Designing a minibinder for a Pelotomaculum PASTA domain

How does a small helical protein hold on to a surface where greasy valines lie among charged side chains, and loops leave backbone groups open to water? Burying the nonpolar parts is favorable, but any polar group buried with them needs a new partner. That is the problem posed by this site on a PASTA domain-containing protein from Pelotomaculum. Nothing here is measured: all structures and effects on binding are computed predictions.

Target sequence: MDGYPDVAGLPLSEAIEQCKALGFEVDIVITRPVRDVPGGKLRAVRFNIVSKNNGVLTVVVEDTRKGGG

Starting binder: LSPRERRLRARVRVLRYEALHVLEHIKAGERMEIQIRNLLRDMLAVAPAVYKSPKEAERYMNRVRSIEKMPDKEEALRKIIEVLDEVLRKLDQ

A model of the two together, with the target as the first chain:
């Protein structure tokens, strides 16, 4: 569907930019680990549209210490 | 290694991170019902892209649906993580 931002896996800043480019205001919800992860990277999981102009971007902390594939 | 496969892997990786964090919160006594529901729906949504065989995709989806019915949410999250690890291993070949 053309109106849905495909942000899964993107860094937070890029995910916000894509959602805003499609005309949405973005509210951010971060699911953090109970203990902070130093140096962790924020990445988008999903964007749920809640009104015609607004959505909620779910974000997680990626532990980058292990190196990605 | 294709751009499509890399995006799929990245999507599954962030679901796994979400599941790990949700499990930590459940162990700390927090209710995470909305987060679990969203996670399971996204797990169902990736099945056609991950599994080319309709039979494999159906087995995966049934496994996810049975996790959704589990009353013990800590155990459910452990199984979710196990499933996502299996998906990542499949995608990494």
């Amino acid at each position: 569907m053309d109106g849905y931002p495909d942000v899964a896996g993107l860094p937070l800043s890029e995910a916000i930019e894509q959602c805003k480019a499609l005309g949405f205001e973005v509210d951010i919800v971060i699911t953090r680990p109970v203990r902070d992860v130093p140096g962790g990277k924020l990445r988008a999981v999903r964007f749920n549209i809640v009104s015609k102009n607004n959505g909620v971007l779910t974000v997680v902390v990626e532990d980058t210490r292990k190196g990605g594939g | 290694l294709s751009p499509r496969e890399r995006r799929l892997r990245a999507r599954v990786r962030v679901l796994r991170y979400e599941a790990l964090h949700v499990l930590e919160h459940i162990k700390a006594g927090e209710r995470m019902e909305i987060q679990i529901r969203n996670l399971l729906r996204d797990m169902l949504a990736v099945a056609p892209a991950v599994y080319k065989s309709p039979k494999e995709a159906e087995r995966y989806m049934n496994r996810v649906r049975s996790i959704e019915k589990m009353p013990d949410k800590e155990e459910a999250l452990r199984k979710i993580i196990e499933v996502l690890d299996e998906v990542l291993r499949k995608l990494d070949q």

The binder's first helix lies across the target's strands and neighboring loops, with contacts running from binder Arg11 to His25. Its second helix brings Asn38 and Asp42 up to target Arg46. Each candidate carries substitutions in the binder and is compared with the parent, the best design at that point.

1. What effect does N38L have on the binder's affinity for the target? Result: No discernible effect is predicted. Binder Asn38 rests against target Arg46, and leucine keeps that contact while also reaching target Asn48. The amide therefore seems dispensable, but the extra contact brings no evident gain. The parent keeps Asn38.

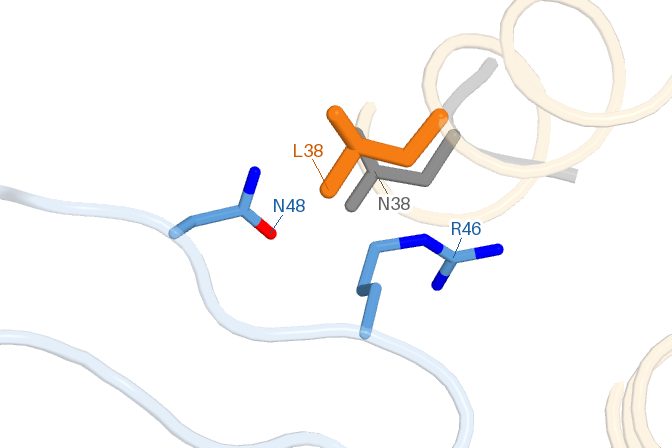
N38L beside target Arg46 and Asn48, with the old side chain in gray, the new one in orange and target residues in blue. Throughout, dashed lines are the polar contacts of just the one model drawn; some don't hold up in repeat predictions, and the text doesn't count them.

2. What is D42W likely to do to binding? Result: It is predicted to diminish it greatly. Binder Asp42 forms a salt bridge with target Arg46, whereas the tryptophan candidate cannot be placed reliably on the target. A large neutral ring probably makes a poor substitute for a compact polar partner. Asp42 stays.

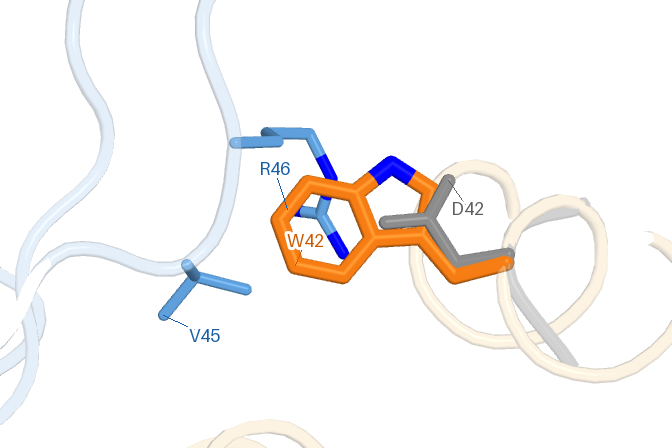
D42W laid onto the parent's pose, with target Val45 and Arg46.

3. A basic question, perhaps, but what does D42E do to affinity? Result: It sharply reduces predicted affinity. Glutamate keeps the charge that pairs binder Asp42 with target Arg46, yet no convincing complex emerges. Charge alone is apparently insufficient, and the extra methylene may put the carboxylate in the wrong place. The parent stands.

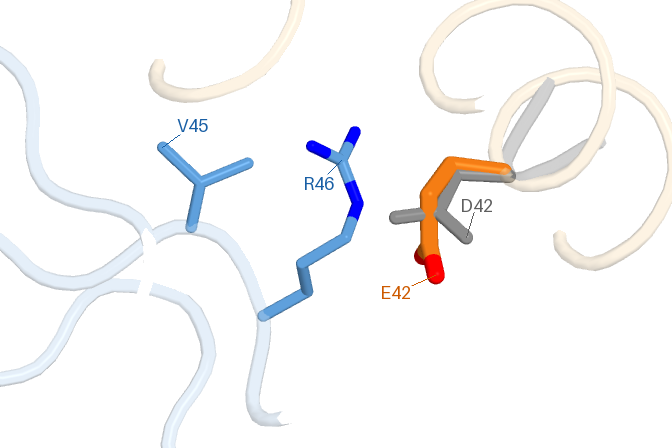
D42E laid onto the parent's pose, with target Val45 and Arg46.

4. Does H21Q+N38M help or hurt? Result: It hurts predicted binding. On the binder's first helix, Gln21 keeps histidine's hydrogen bond to the target Val61 backbone but trades packing against Arg32 for Val61. Binder Met38 touches target Arg46 and adds Asn48, while binder Glu24 and His25 stop packing against target Val34. A poorer fit along that loop may be responsible, though neither substitution can be singled out. Both are dropped.

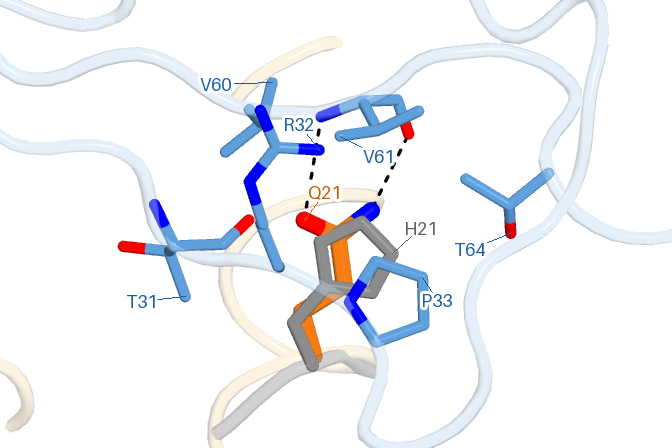
H21Q with target Thr31, Arg32, Pro33, Val60, Val61 and Thr64.

5. If V14A goes into the binder, is the complex more or less stable? Result: More stable, as modelled. Binder Val14, on the first helix, presses against target Gly9, Arg43, Val45 and Val60, a patch that alanine only grazes. Binder His21 loses contact with target Val60, but binder Arg7 gains hydrogen bonds to the backbone of target Asp6 and Ala8 and packs against Leu10. Less bulk may let the helix settle more comfortably. This candidate becomes the parent.

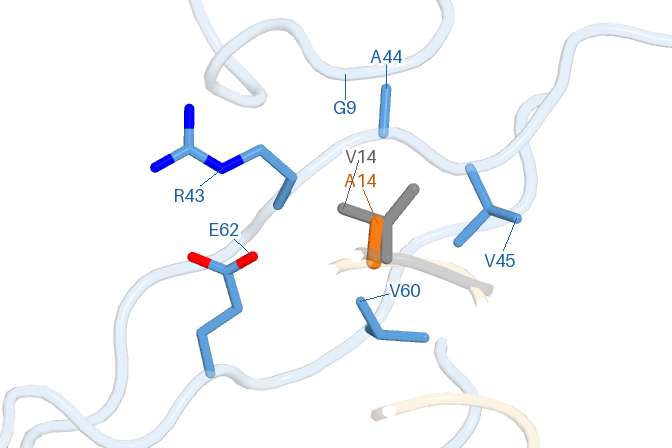
V14A with target Gly9, Arg43, Ala44, Val45, Val60 and Glu62.

6. Tighter or looser binding after R11L+N38H? Result: Much looser, by prediction. In the parent, binder Arg11 touches target Ala8 and binder Asn38 touches target Arg46. The candidate has no dependable bound arrangement, so its contacts cannot tell us whether the lost charge, the new ring or both are at fault. Neither substitution is kept.

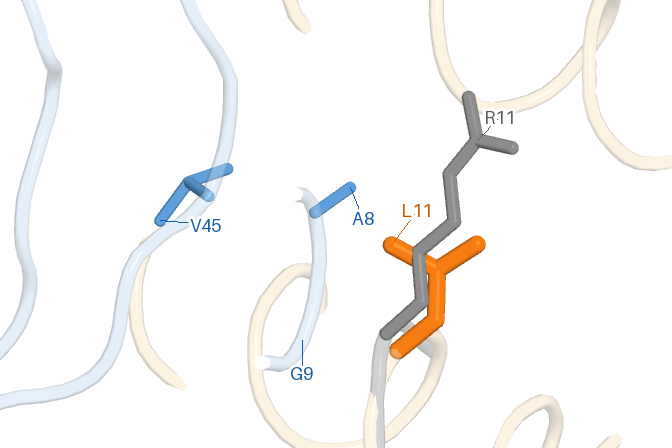
R11L laid onto the parent's pose, with target Ala8, Gly9 and Val45.

7. How does N38Q+D42S affect affinity for the target? Result: Predicted affinity increases. Binder Gln38 lies against target Arg46 as asparagine does, and binder Ser42 replaces the salt bridge to that arginine with a hydrogen bond. Since binder Glu18 already offers Arg46 a countercharge, a small neutral partner may suffice and cost less to strip of water. The gain belongs to the pair, and both join Ala14 in the new parent.

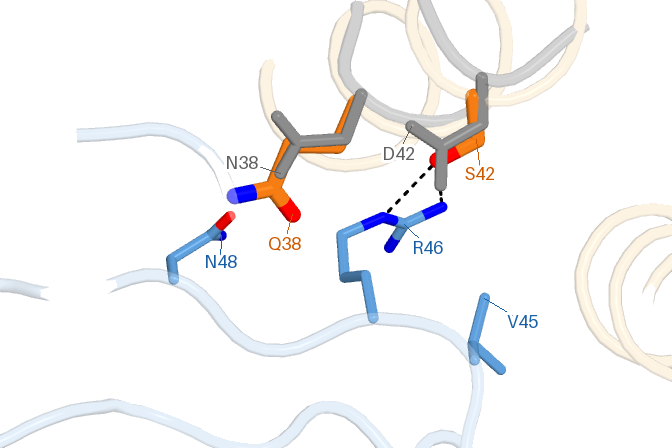
N38Q+D42S with target Val45, Arg46 and Asn48.

8. What is L39T likely to do to binding? Result: Likely nothing, according to the prediction. Binder Leu39, on the second helix, only brushes target Arg46, and so does the smaller, more polar threonine. So marginal a contact probably contributes little either way. Leu39 remains.

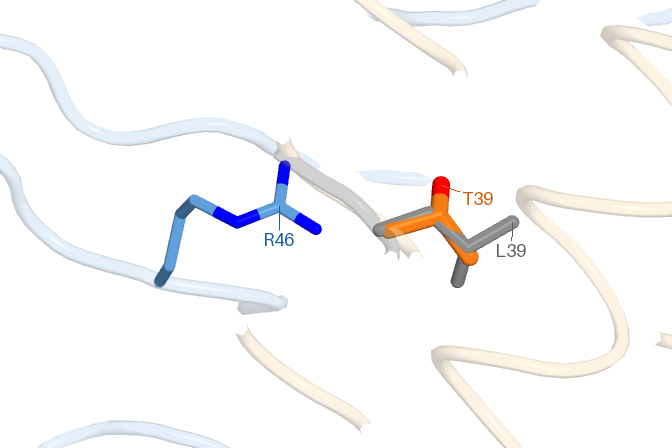
L39T beside target Arg46.

9. Put simply, what does Y17R do to affinity? Result: It greatly reduces computed affinity. Binder Tyr17, on the first helix, lies over target Val60, Glu62 and Asp63 and hydrogen-bonds to the Asp63 backbone. Arginine might look attractive beside those acids, but it yields no trustworthy complex. The site seems to value tyrosine's broad ring and hydrogen bond above an opposite charge. Tyr17 stays.

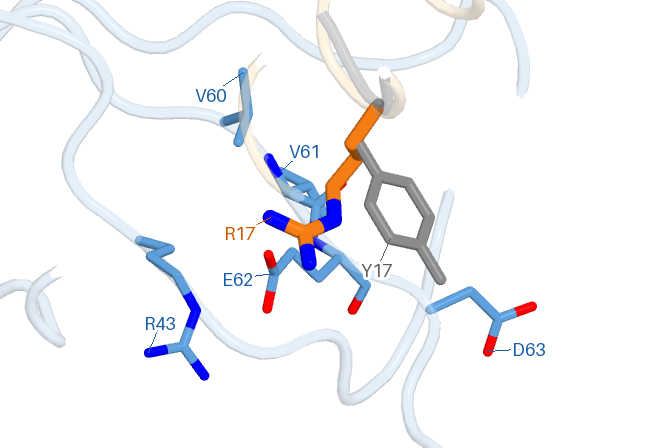
Y17R laid onto the parent's pose, with target Arg43, Val60, Val61, Glu62 and Asp63.

10. Does A14L help or hurt? Result: It hurts modelled binding badly. In this parent, binder Ala14 sits against target Arg43, and leucine extends to Gly9 and Val60 as well. Binder His21 regains target Val60, but binder Arg7 loses its hold on target Asp6, Ala8 and Leu10. Leucine may act as a wedge, adding local contact while disturbing the helix's fit. Ala14 is retained.

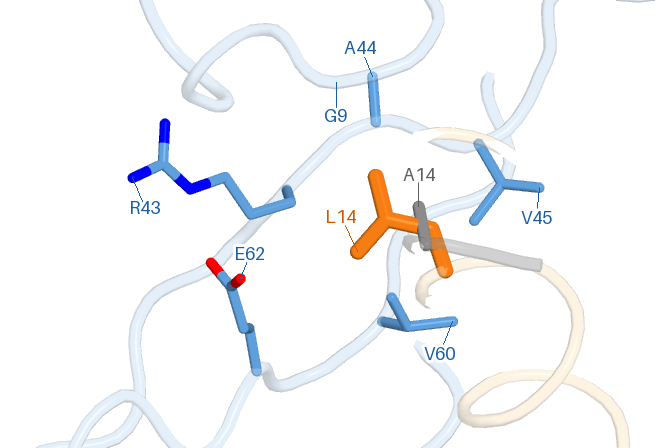
A14L with target Gly9, Arg43, Ala44, Val45, Val60 and Glu62.

11. With E18D in the binder, would the complex be more or less stable? Result: Far less stable, as computed. From the first helix, binder Glu18 forms a salt bridge with target Arg46 and packs against Val60. With aspartate, no binding mode is well defined. The charge is unchanged, so the likely problem is the shorter reach. The parent keeps Glu18.

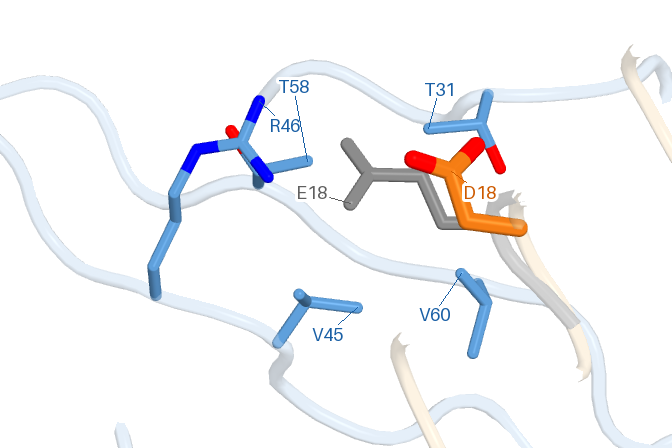
E18D with target Thr31, Val45, Arg46, Thr58 and Val60.

12. Tighter or looser binding after S42A? Result: Far looser binding is predicted. Alanine lacks the hydroxyl that lets binder Ser42 hydrogen-bond to target Arg46, and the binder's placement becomes uncertain. This suggests that being small is not enough here, and that the polar group matters. Ser42 stays.

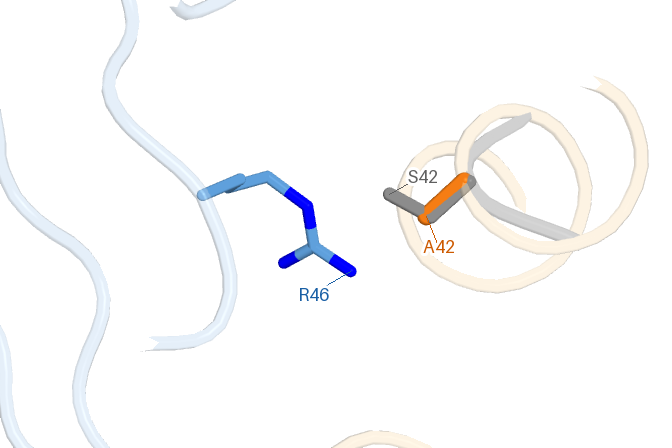
S42A laid onto the parent's pose, with target Arg46.

13. What is the effect of S42W on affinity? Result: Predicted affinity decreases steeply. Binder Ser42, a hydrogen-bond partner for target Arg46, gives way to a bulky indole, and no credible complex results. Tryptophan fares poorly in place of either aspartate or serine, which points to a need for something short and polar. The parent is unchanged.

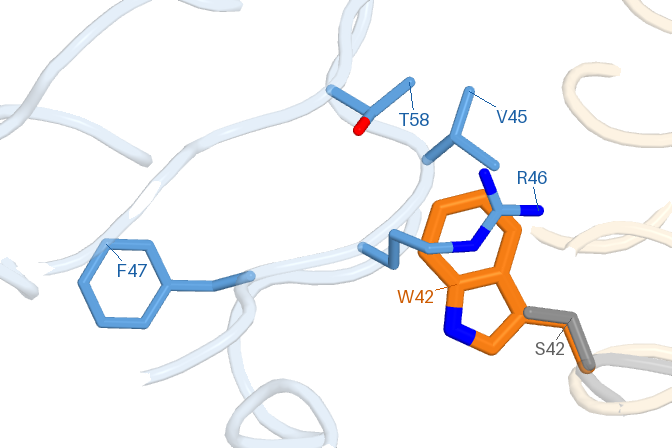
S42W laid onto the parent's pose, with target Val45, Arg46, Phe47 and Thr58.

14. What is E18D+L39W likely to do to binding? Result: It is expected to diminish it severely. The pair shortens binder Glu18, which meets target Arg46 and Val60, and enlarges binder Leu39, which hardly reaches Arg46. No reliable complex is found. E18D alone is very damaging in candidate 11, so all we learn of tryptophan is that it offers no rescue. Both are discarded.

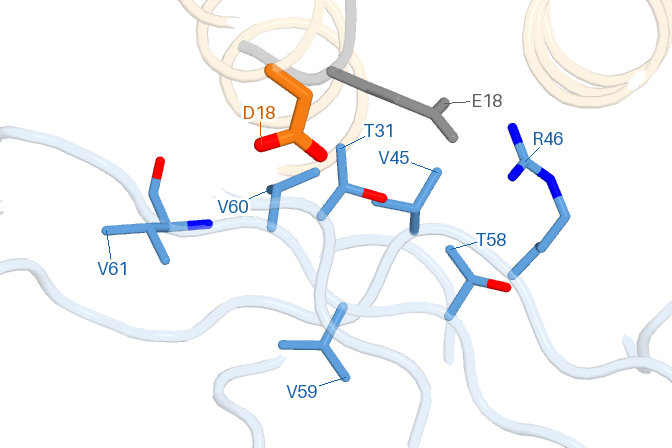
E18D laid onto the parent's pose, with target residues including Arg46, Thr58 and Val60.

15. Another simple question: what does E24L do to affinity? Result: It reduces predicted affinity by a wide margin. Binder Glu24, late in the first helix, packs against target Pro33 and Val34 and hydrogen-bonds to the Val34 backbone. Leucine looks suited to those nonpolar neighbors, yet the candidate finds no settled position. Its side chain cannot form a hydrogen bond, which may be the reason. Glu24 remains.

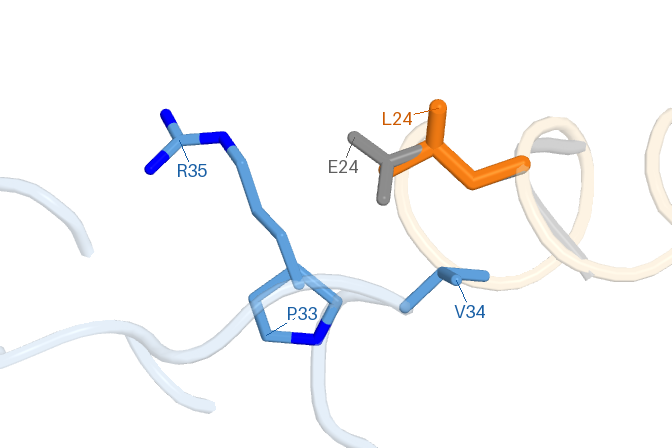
E24L laid onto the parent's pose, with target Pro33, Val34 and Arg35.

16. Does A14V help or hurt? Result: It hurts a great deal in the prediction. Where binder Ala14 meets target Arg43, valine adds Gly9, Val45 and Val60. Binder His21 recovers target Val60, while binder Ala10 loses target Gly9. Binder Arg7 keeps its contacts this time, so their loss cannot account for both leucine and valine. Crowding beneath the helix is an explanation that fits both. Ala14 stays.

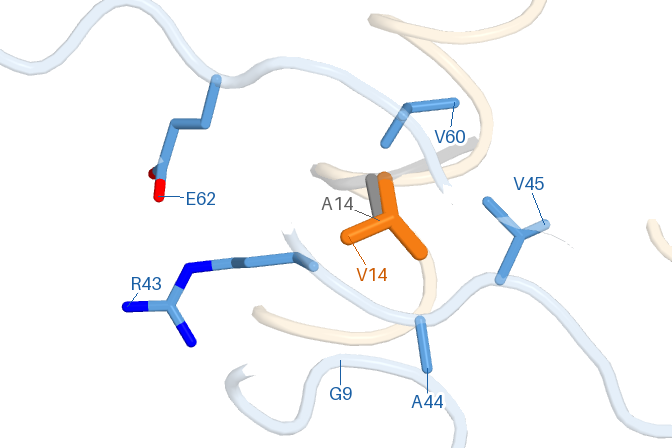
A14V with target Gly9, Arg43, Ala44, Val45, Val60 and Glu62.

17. If the binder takes L15F+S42D, is the complex more or less stable? Result: Much less stable, as modelled. Binder Leu15, on the first helix, skims target Val45 and Arg46, while phenylalanine packs against Val45. Binder Asp42 turns serine's hydrogen bond with target Arg46 back into a salt bridge. These contacts look favorable and do not explain the drop, nor can the blame be divided. The parent stands.

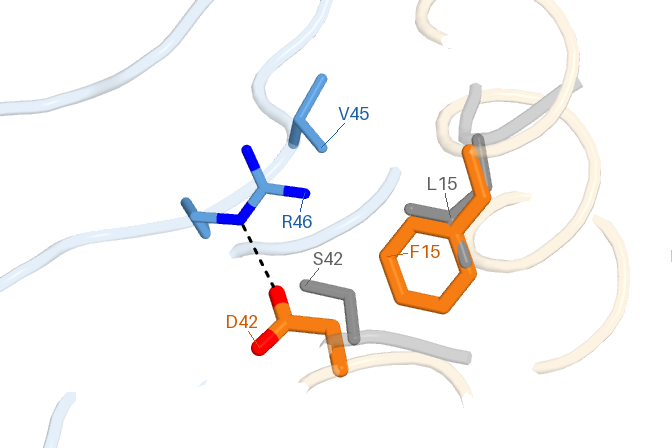
L15F+S42D with target Val45 and Arg46.

18. Tighter or looser binding after A10Y? Result: Neither, really, by prediction. Binder Ala10, on the first helix, touches target Gly9, and tyrosine keeps that contact while adding Arg43. There seems to be room for a ring here, but no clear reward for it. Ala10 is kept.

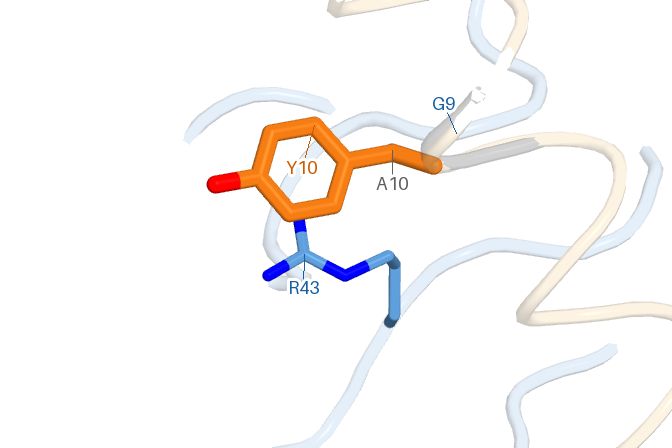
A10Y with target Gly9 and Arg43.

19. What effect does R11K+E24S have on affinity? Result: No discernible change is predicted. Binder Lys11 keeps arginine's contact with target Ala8 and adds a salt bridge to Asp6. Binder Ser24 gives up glutamate's packing against target Pro33 but still touches Val34 and hydrogen-bonds to its backbone. Set beside E24L, this suggests that the hydrogen bond matters more than charge, although the two substitutions could offset each other. Neither is carried forward.

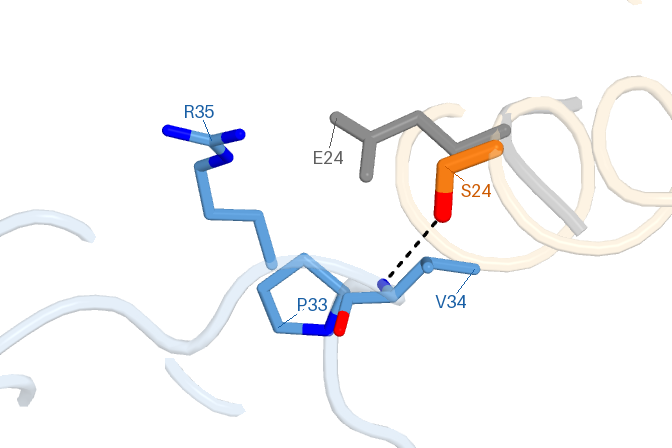
E24S with target Pro33, Val34 and Arg35.

The best design overall is candidate 7, which carries V14A+N38Q+D42S. It is predicted to bind far better than the starting design, and its interface is modelled with confidence.

Final binder: LSPRERRLRARVRALRYEALHVLEHIKAGERMEIQIRQLLRSMLAVAPAVYKSPKEAERYMNRVRSIEKMPDKEEALRKIIEVLDEVLRKLDQ

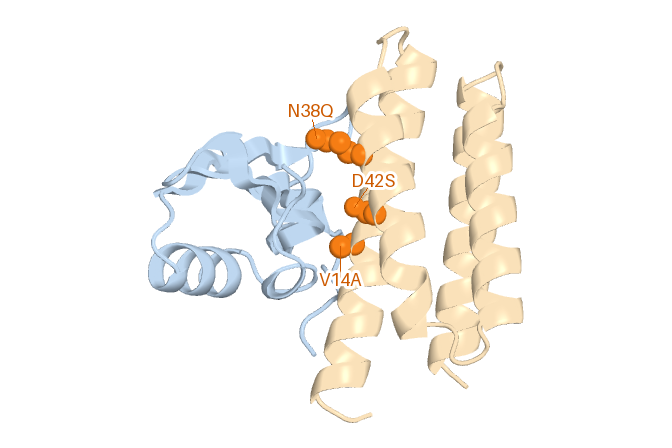
The final complex, with the target in pale blue, the binder in pale orange and the side chains changed by V14A+N38Q+D42S as orange spheres.

So what does this target want from a binder? The predictions favor a helix that lies close against the strands and hydrogen-bonds to exposed backbone. At its center, binder Tyr17 supplies an aromatic ring over target Val60, Glu62 and Asp63, and binder Glu18 supplies an acid long enough to reach target Arg46. Binder position 14 does best with alanine. Toward one end, binder His21, His25 and a hydrogen-bonding residue at position 24 engage the target's stretch from Thr31 to Val34. Toward the other, binder Arg7 meets the backbone of target Asp6 and Ala8, and binder Arg13 pairs with target Glu62. The roles of binder Arg7, Arg13 and His25 rest on modelled contacts alone.

On the binder's second helix, the predictions favor a short polar partner for target Arg46 at position 42, with Ser42 alongside Gln38 the best combination tried. Binder positions 10 and 39 tolerate the single substitutions made there. The predictions argue against adding bulk at binder position 14, replacing Tyr17 with arginine, shortening Glu18, putting leucine at 24, or making 42 long, bulky or nonpolar. At this site, an added contact or salt bridge is no guarantee of better predicted binding.